Scientist: The target is a BolA-like protein from Dikarya, with this sequence: MASQTPIEDAIRQKITAALKPTTLDIHNDSHLHAHHEPMQGVTSKETHFRVIITSESFQSKMQAARHRLVYSLLKDELAQEGGIHALQLRTMTPEEEAKRKAQEAEAE

The starting minibinder, of 82 residues, is: MEEELKGFFKFPVSLLGDFNEKESPVGAFFFMSEEEKKLLKEDVEKFYKIVIEELEKNGYKVSEEQKKKIKEELEFFKKLLQ

The predicted pose of the binder on its target:
């Protein structure tokens, strides 16, 4: 069955296969950046994404190396016509994610 | 339009992020329109000058070491987007 979200699906498939993440949150924000109202029922773009990835594969890698790895995995989606125009990444190890969650809990 | 300008500004700032990884609120941010991808592929030197000008225009003091790393990152994207 044809997917209505082929770019999101590709992100999920490629990141999962390569990084085996313990967390993978993919947010398509394309509708939040439209300046004119799209036609009712037409969702034509997958151009703006926020992707949050937690993976052991990031252990001992600097953020720049993590980001380049992700960009390389998504080369087709970044390069294709009508593909990704905006990609925001947050890359963590499980240890870093646990620290972040602990900090959020203390802010309550 | 205001959000697109903020997004584009974030891309030049994200290219400095390697120096502030631990404390950067932006994280990694790729932002290029189809026209910008075309320009980068056709003339990375011109694209680089635009990035540097935007950073300096917004008050960022960009060292020669940072400029070198920015140029290397843009070459990476040029190769990636082929």
């Amino acid at each position: 069955m044809a997917s209505q979200t082929p770019i999101e699906d590709a992100i999920r498939q490629k990141i999962t296969a390569a990084l085996k993440p313990t967390t993978l949150d993919i947010h398509n924000d394309s509708h939040l950046h439209a300046h004119h109202e799209p036609m009712q029922g037409v969702t034509s773009k997958e151009t703006h994404f926020r992707v949050i990835i937690t993976s052991e594969s990031f252990q001992s890698k600097m953020q720049a190396a993590r980001h380049r790895l992700v960009y390389s995995l998504l080369k087709d989606e970044l390069a294709q016509e009508g593909g990704i125009h905006a990609l925001q990444l947050r890359t963590m190890t499980p240890e870093e994610e646990a620290k972040r969650k602990a900090q959020e809990a203390e802010a309550e | 339009m205001e959000e697109e300008l903020k997004g584009f500004f974030k891309f030049p700032v994200s290219l400095l992020g390697d120096f502030n990884e631990k404390e950067s609120p932006v994280g990694a941010f790729f932002f290029m329109s189809e026209e910008e991808k075309k320009l980068l592929k056709e003339d990375v030197e011109k694209f680089y000058k635009i990035v540097i000008e935007e950073l300096e225009k917004n008050g960022y003091k960009v060292s020669e070491e940072q400029k070198k790393k920015i140029k290397e990152e843009l070459e990476f994207f040029k190769k990636l987007l082929q």

Where do they meet?

Colleague: All the structures and binding effects here come from computation rather than measurement. The binder's strand and the residue after it, positions 28 to 32, pair through backbone hydrogen bonds with target His85, Leu87 and Leu89. Its second helix meets the target loop around Gly82, and its fourth lies along the target helix from Arg68 to Ala79. We compare each mutant with the reference, the best design so far.

Scientist: What happens with Glu21 to Ala, Glu73 to Gln and Phe76 to Lys in the binder?

Colleague: Glu21, in a loop, touches target Gln63. On the fourth helix, Glu73 forms a salt bridge with target Arg68, and Phe76 rests against Arg68 and Tyr71. The mutant ranks far worse, with no reliable pose. Lysine near arginine may be unfavorable, but the three effects cannot be separated.

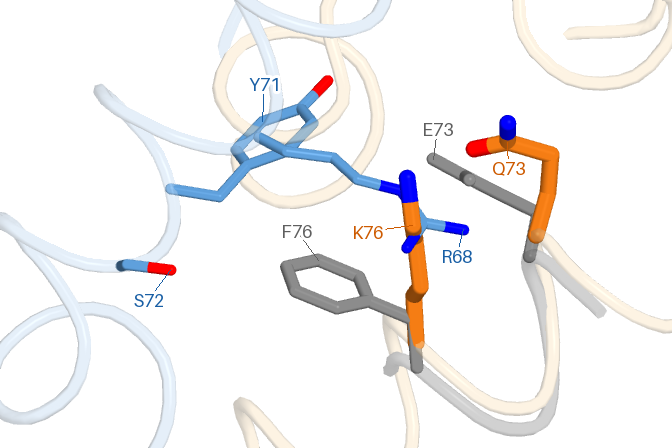
Phe76 to Lys and Glu73 to Gln are overlaid on the reference pose, with old side chains gray, new ones orange, and target Arg68, Tyr71 and Ser72 blue. These views use one predicted model apiece and draw its polar contacts as dashes; the text counts only contacts that most of the models share.

Scientist: And Glu23 to Asp with Glu73 to Asn?

Colleague: Loop residue Glu23 has no stable contact, while Glu73 pairs with target Arg68. Predicted binding weakens sharply. No convincing complex emerges, so blaming the lost charge is only a guess.

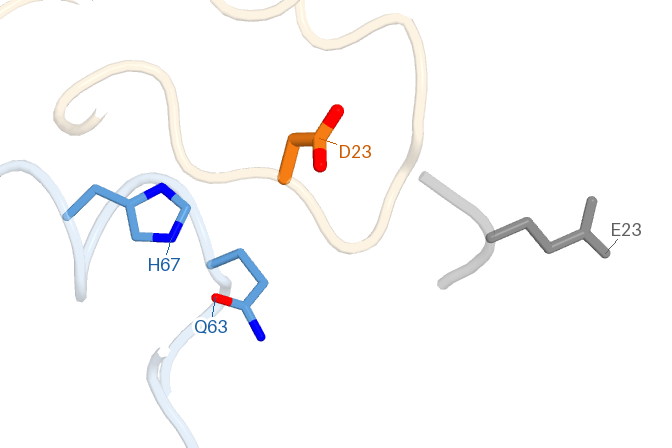
Glu23 to Asp is overlaid on the reference pose near target Gln63 and His67.

Scientist: What about Glu21 to Lys and Leu81 to Val?

Colleague: Glu21 touches target Gln63, and Leu81, on the fourth helix, meets target Leu78 and Ala79. This ranks far worse, and its placement is uncertain. Valine may be too short for that nonpolar patch, though the charge reversal could also matter.

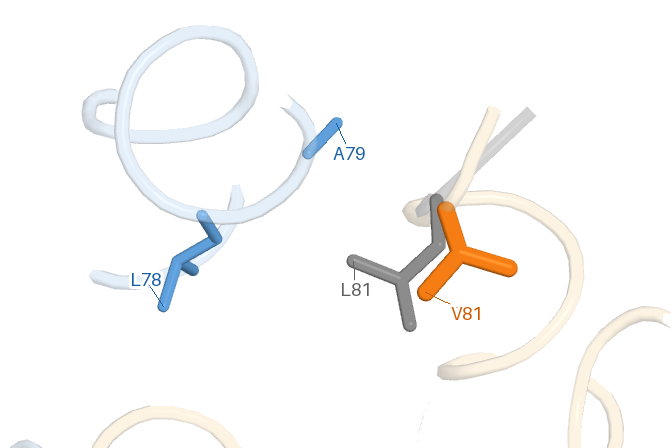
Leu81 to Val is overlaid on the reference pose beside target Leu78 and Ala79.

Scientist: Asp18 to Trp and Ala28 to Val?

Colleague: Asp18, in the first helix, has no lasting contact. Ala28 touches target His67 and Leu89, bonding to the latter's backbone. The ranking is about level, so the reference stays. Trp18 finds no partner, and Val28 keeps only the His67 contact, a loss that the ranking does not reflect.

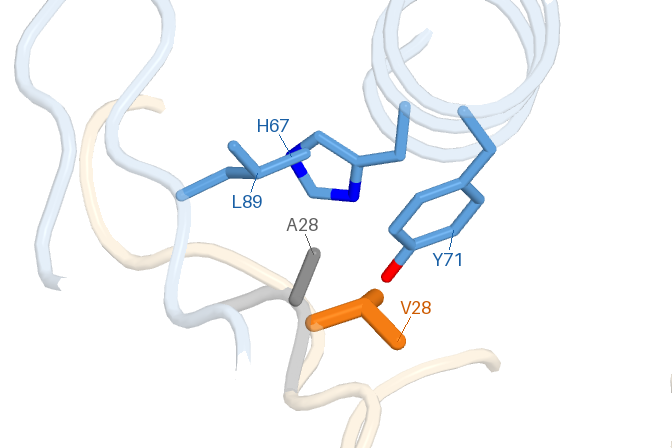
Ala28 to Val appears with target His67, Tyr71 and Leu89.

Scientist: How about Glu3 to Lys, Glu34 to Asp and Glu73 to Arg?

Colleague: Glu3 lies off the interface. Glu34, in the second helix, hydrogen-bonds to target Gly82 and His85, and Glu73 pairs with target Arg68. The set is predicted to weaken binding greatly, leaving no dependable pose. Repulsion between the two arginines is a plausible cause.

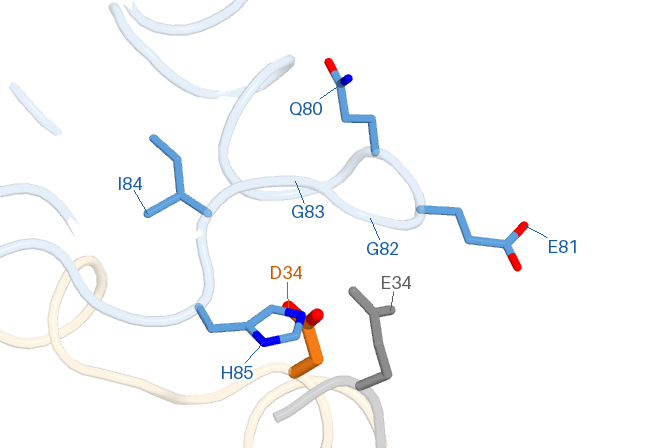
Glu34 to Asp is overlaid on the reference pose by the target loop from Gln80 to His85.

Scientist: Glu23 to Asp, Ala28 to Gly and Leu80 to Ile?

Colleague: Glu23 has no regular partner, Ala28 meets target His67 and Leu89, and Leu80, on the fourth helix, lies against target Tyr71 and Lys75. This ranks better and becomes the reference. Gly28 keeps the Leu89 bond and adds a backbone hydrogen bond to target His67, Ile80 touches Tyr71, and Asp23 remains free. Removing the methyl group may let the strand settle closer, although that change is not isolated.

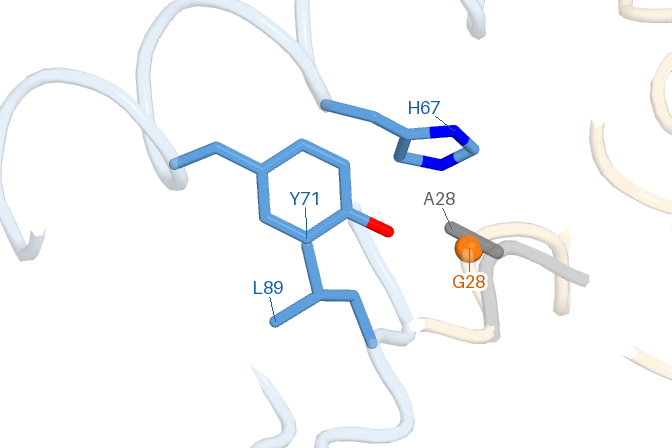
Ala28 to Gly is shown beside target His67, Tyr71 and Leu89.

Scientist: What do Gly27 to Glu and Lys37 to Trp do?

Colleague: Gly27, just before the strand, grazes target His67 and Leu89. Lys37, in the second helix, bonds to the backbone of target Leu78 and Ile84. The mutant ranks far worse and has no clear pose. Tryptophan probably cannot replace an amino group reaching two backbone oxygens, and Glu27 may contribute.

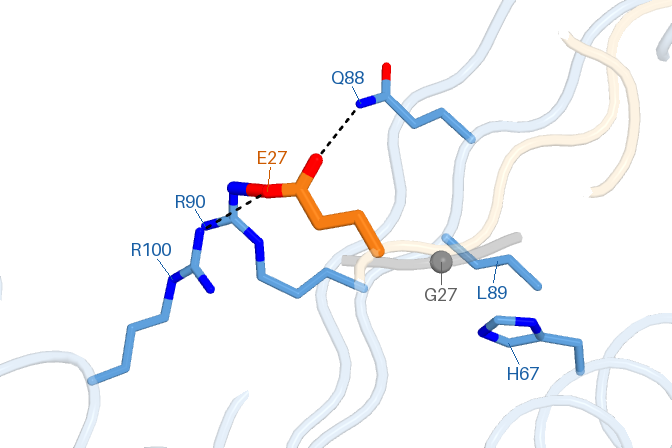
Gly27 to Glu appears near target His67, Gln88, Leu89 and Arg90.

Scientist: And Phe30 to Asp with Glu73 to Asn?

Colleague: Phe30 nestles among target Tyr71, Leu78 and His85 while its backbone pairs with Leu87. Glu73 bridges to target Arg68. Predicted binding is much weaker, with no trustworthy arrangement. Putting a charge into that largely nonpolar pocket is likely costly.

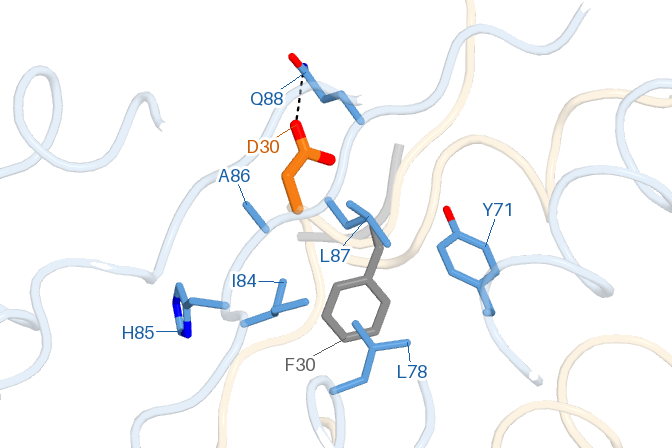
Phe30 to Asp is shown among target Tyr71, Leu78, His85 and Leu87.

Scientist: Ser24 to Asp, Pro25 to Asp, Gly27 to Gln and Glu34 to Asp?

Colleague: In the binder loop, Ser24 has no stable contact, Pro25 brushes target Arg90, and Gly27 brushes target His67 and Leu89. Glu34 touches and bonds to target His85. The changes are predicted to strengthen binding, and all four carry forward. Gln27 hydrogen-bonds to target Gln88. Asp34 keeps His85 and adds a bond to target Gly82, despite lying against the like-charged Glu81. Binder Val26 now rests on target Gln63, which Asp24 grazes, while Asp25 is free. The added hydrogen bonds may explain the gain.

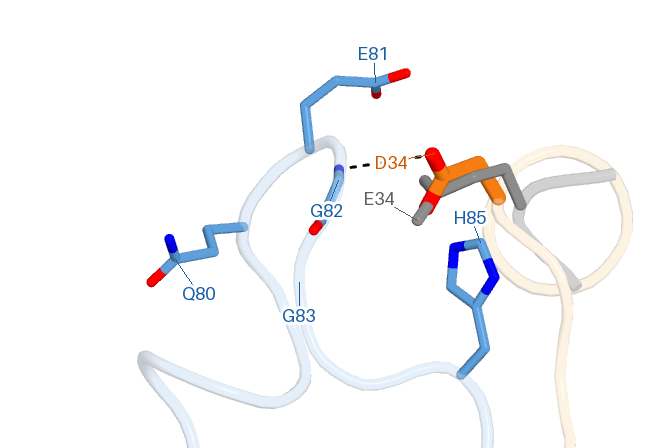
Glu34 to Asp is shown with target Glu81, Gly82 and His85.

Scientist: What about Phe29 to Met and Glu73 to Asn?

Colleague: Phe29 lies on target Gln88, its backbone bonded to Tyr71, and Glu73 pairs with target Arg68. The ranking hardly moves, and neither change is kept. Met29 preserves both contacts, Asn73 hydrogen-bonds to Arg68, and binder Gln27 gains packing against Gln88. The salt bridge thus seems replaceable in this background.

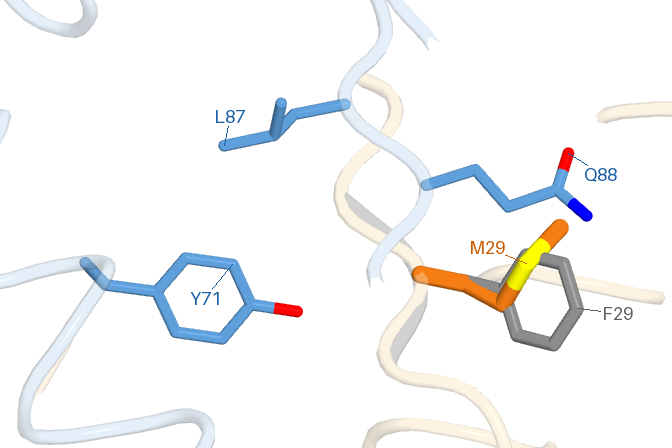
Phe29 to Met appears beside target Tyr71, Leu87 and Gln88.

Scientist: Gln27 to Met, Gly28 to Trp, Phe29 to His and Ile80 to Trp?

Colleague: The first three bond to target Gln88, His67, Leu89 and Tyr71 between them, and Ile80 now touches target Ser72 and Lys75. This ranks far worse, without a reliable pose. Methionine cannot make glutamine's hydrogen bond, and the tryptophans may crowd the interface.

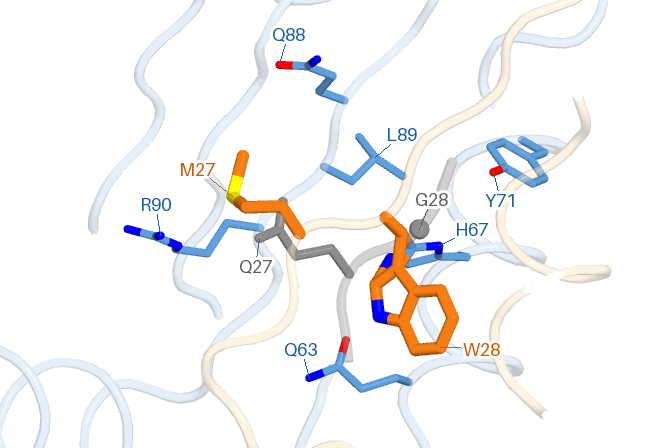
Gly28 to Trp and Gln27 to Met are shown near target His67, Gln88 and Leu89.

Scientist: Take Met1 to Leu, Phe29 to Met, Phe30 to Trp and Phe76 to Lys.

Colleague: Met1 has no stable contact. Phe29 lies on target Gln88, Phe30 fills the pocket by target Leu78, and Phe76 covers target Arg68 and Tyr71. Modelled binding weakens greatly, and the placement is unresolved. Since Met29 is tolerated elsewhere, an oversized ring at 30 or the lost ring at 76 is the likelier cause.

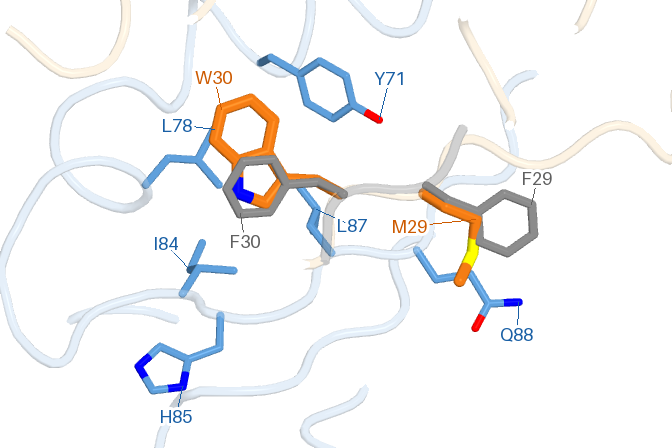
Phe30 to Trp and Phe29 to Met appear with target Tyr71, Leu78, His85 and Gln88.

Scientist: And Phe29 to Met with Met32 to Leu?

Colleague: Phe29 contacts target Gln88 and Tyr71, and Met32 pairs with the backbone of target His85. Predicted binding is essentially unchanged, so the reference stands. Those contacts survive, and binder Gln27 again settles against Gln88. Backbone bonds presumably persist because both new side chains fit.

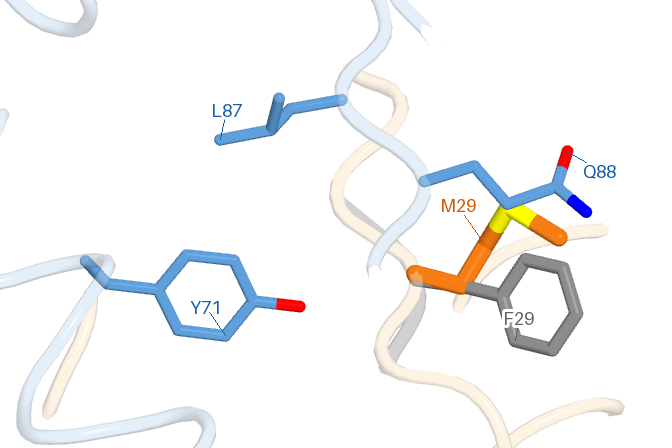
Phe29 to Met is drawn with target Tyr71, Leu87 and Gln88.

Scientist: Phe29 to Trp and Phe76 to Gln?

Colleague: The first ring rests on target Gln88, the second on target Arg68 and Tyr71. The pair ranks far worse and cannot be placed with confidence. Every mutant lacking Phe76 fares badly, which suggests that ring matters, though tryptophan's bulk could also hurt.

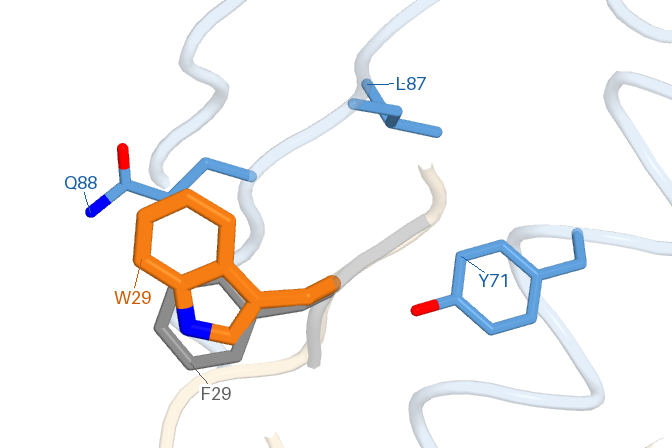
Phe29 to Trp is shown beside target Tyr71, Leu87 and Gln88.

Scientist: What of Phe29 to Val, Met32 to Val, Asp34 to Glu and Ile80 to Leu?

Colleague: Their main target partners are, respectively, Gln88, His85, the Gly82 loop, and Ser72 with Lys75. The mutant ranks far worse, though it still docks. Val29 loses the Gln88 packing, the backbone bonds persist, Glu34 holds the loop, and Leu80 meets target Tyr71 and Lys75. Binder Phe8 and Asp24 even gain contacts with target His33 and Arg100. The lost packing may matter, but the contacts do not explain so large a drop.

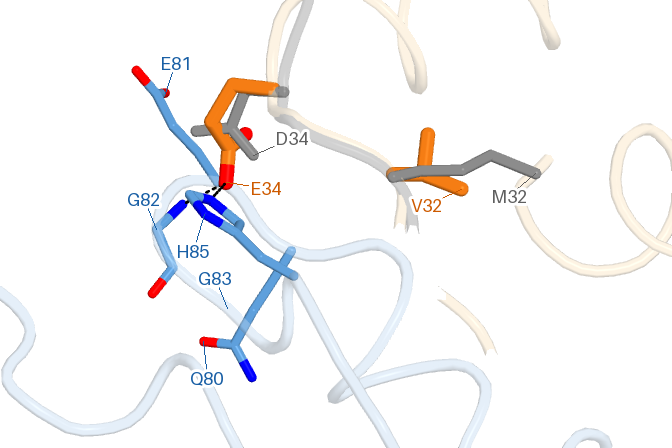
Asp34 to Glu and Met32 to Val appear near target Glu81, Gly82 and His85.

Scientist: Gly28 to Ile, Phe30 to Gly, Glu73 to Arg and Phe77 to Met?

Colleague: Gly28 bonds to target His67 and Leu89, Glu73 pairs with target Arg68, and both Phe30 and the fourth helix's Phe77 touch target Tyr71. Binding is predicted to weaken sharply, with no credible pose. A crowded strand, an emptied pocket and charge repulsion could each contribute.

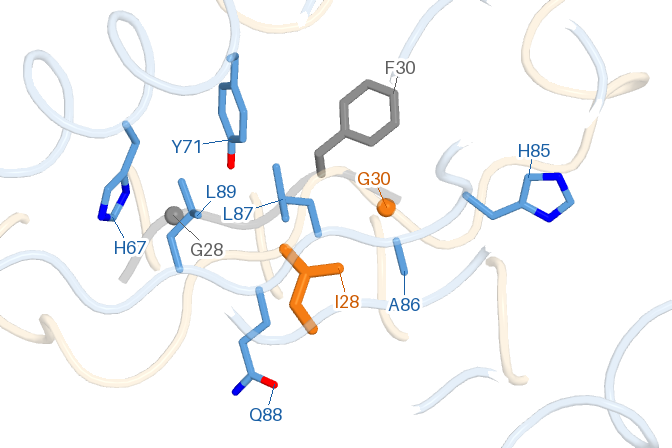
Phe30 to Gly and Gly28 to Ile are shown with target His67, Tyr71, His85 and Leu89.

Scientist: How about Phe30 to Met, Lys69 to Met, Glu73 to Ala and Leu81 to Gly?

Colleague: Phe30 occupies its pocket, Lys69 on the fourth helix has no partner, Glu73 holds target Arg68, and Leu81 covers target Leu78 and Ala79. This ranks far worse. Met30 keeps its other contacts but loses target His85, neither Met69 nor Ala73 engages, and Gly81 only skims Ala79. Several losses probably add up.

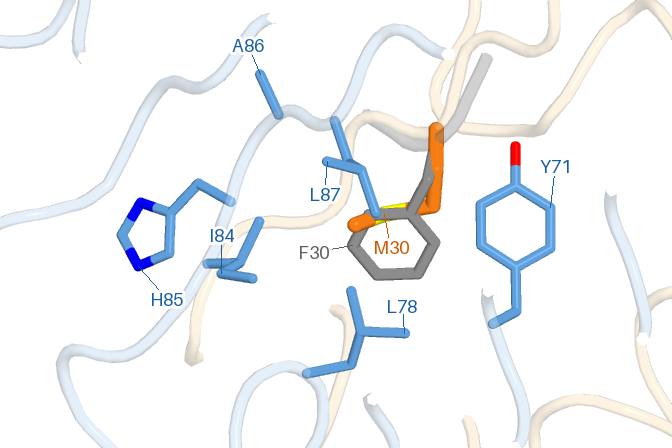
Phe30 to Met appears among target Tyr71, Leu78, His85 and Leu87.

Scientist: And Glu21 to Met with Phe31 to Ile?

Colleague: Glu21 has no stable contact in this reference, and Phe31, on the strand, lies against target Ala86. The mutant ranks better, and both changes are kept. Ile31 still touches Ala86, Met21 remains free, and binder Asp24 comes near the like-charged target Glu96. Isoleucine's preference for strands might help, but the contacts do not account for the gain.

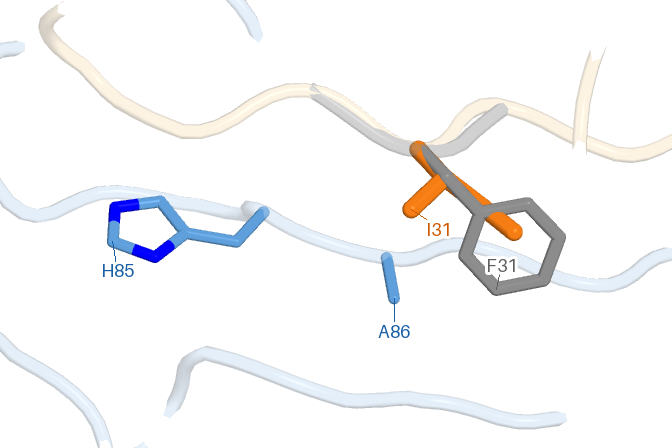
Phe31 to Ile is shown beside target His85 and Ala86.

Scientist: Which design is best overall?

Colleague: That one, which ranks far better than the start and has a confidently predicted interface: MEEELKGFFKFPVSLLGDFNMKDDDVQGFFIMSDEEKKLLKEDVEKFYKIVIEELEKNGYKVSEEQKKKIKEELEFFKKILQ

It carries Met21, Asp23, Asp24, Asp25, Gln27, Gly28, Ile31, Asp34 and Ile80.

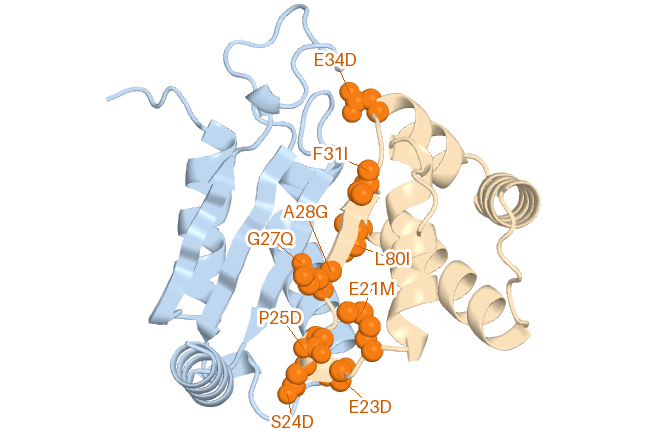
The whole final complex shows the target in pale blue, the binder in pale orange, and side chains that differ from the start as orange spheres.

Scientist: So what does this target want from a binder?

Colleague: The predictions favor a strand paired with target His85, Leu87 and Leu89, with a small residue at binder position 28, phenylalanine or methionine at 29, phenylalanine in the pocket at 30, and a nonpolar residue such as isoleucine at 31. Polar side chains anchor both ends: Gln27 to target Gln88, Asp34 to target Gly82 and His85, and Lys37 to the backbone of target Leu78 and Ile84. Binder Asp23 and Val26 add loop contacts with target Gln63.

On the binder's fourth helix, they favor Phe76 and Phe77 around target Tyr71, aliphatic side chains at 80 and 81, and a partner for target Arg68 at 73, either glutamate or, in one background, asparagine. They argue against great bulk at 28, replacing Phe30, Lys37 or Phe76, positive charge at 73, and shortening Leu81, though each warning rests on mutants with several changes.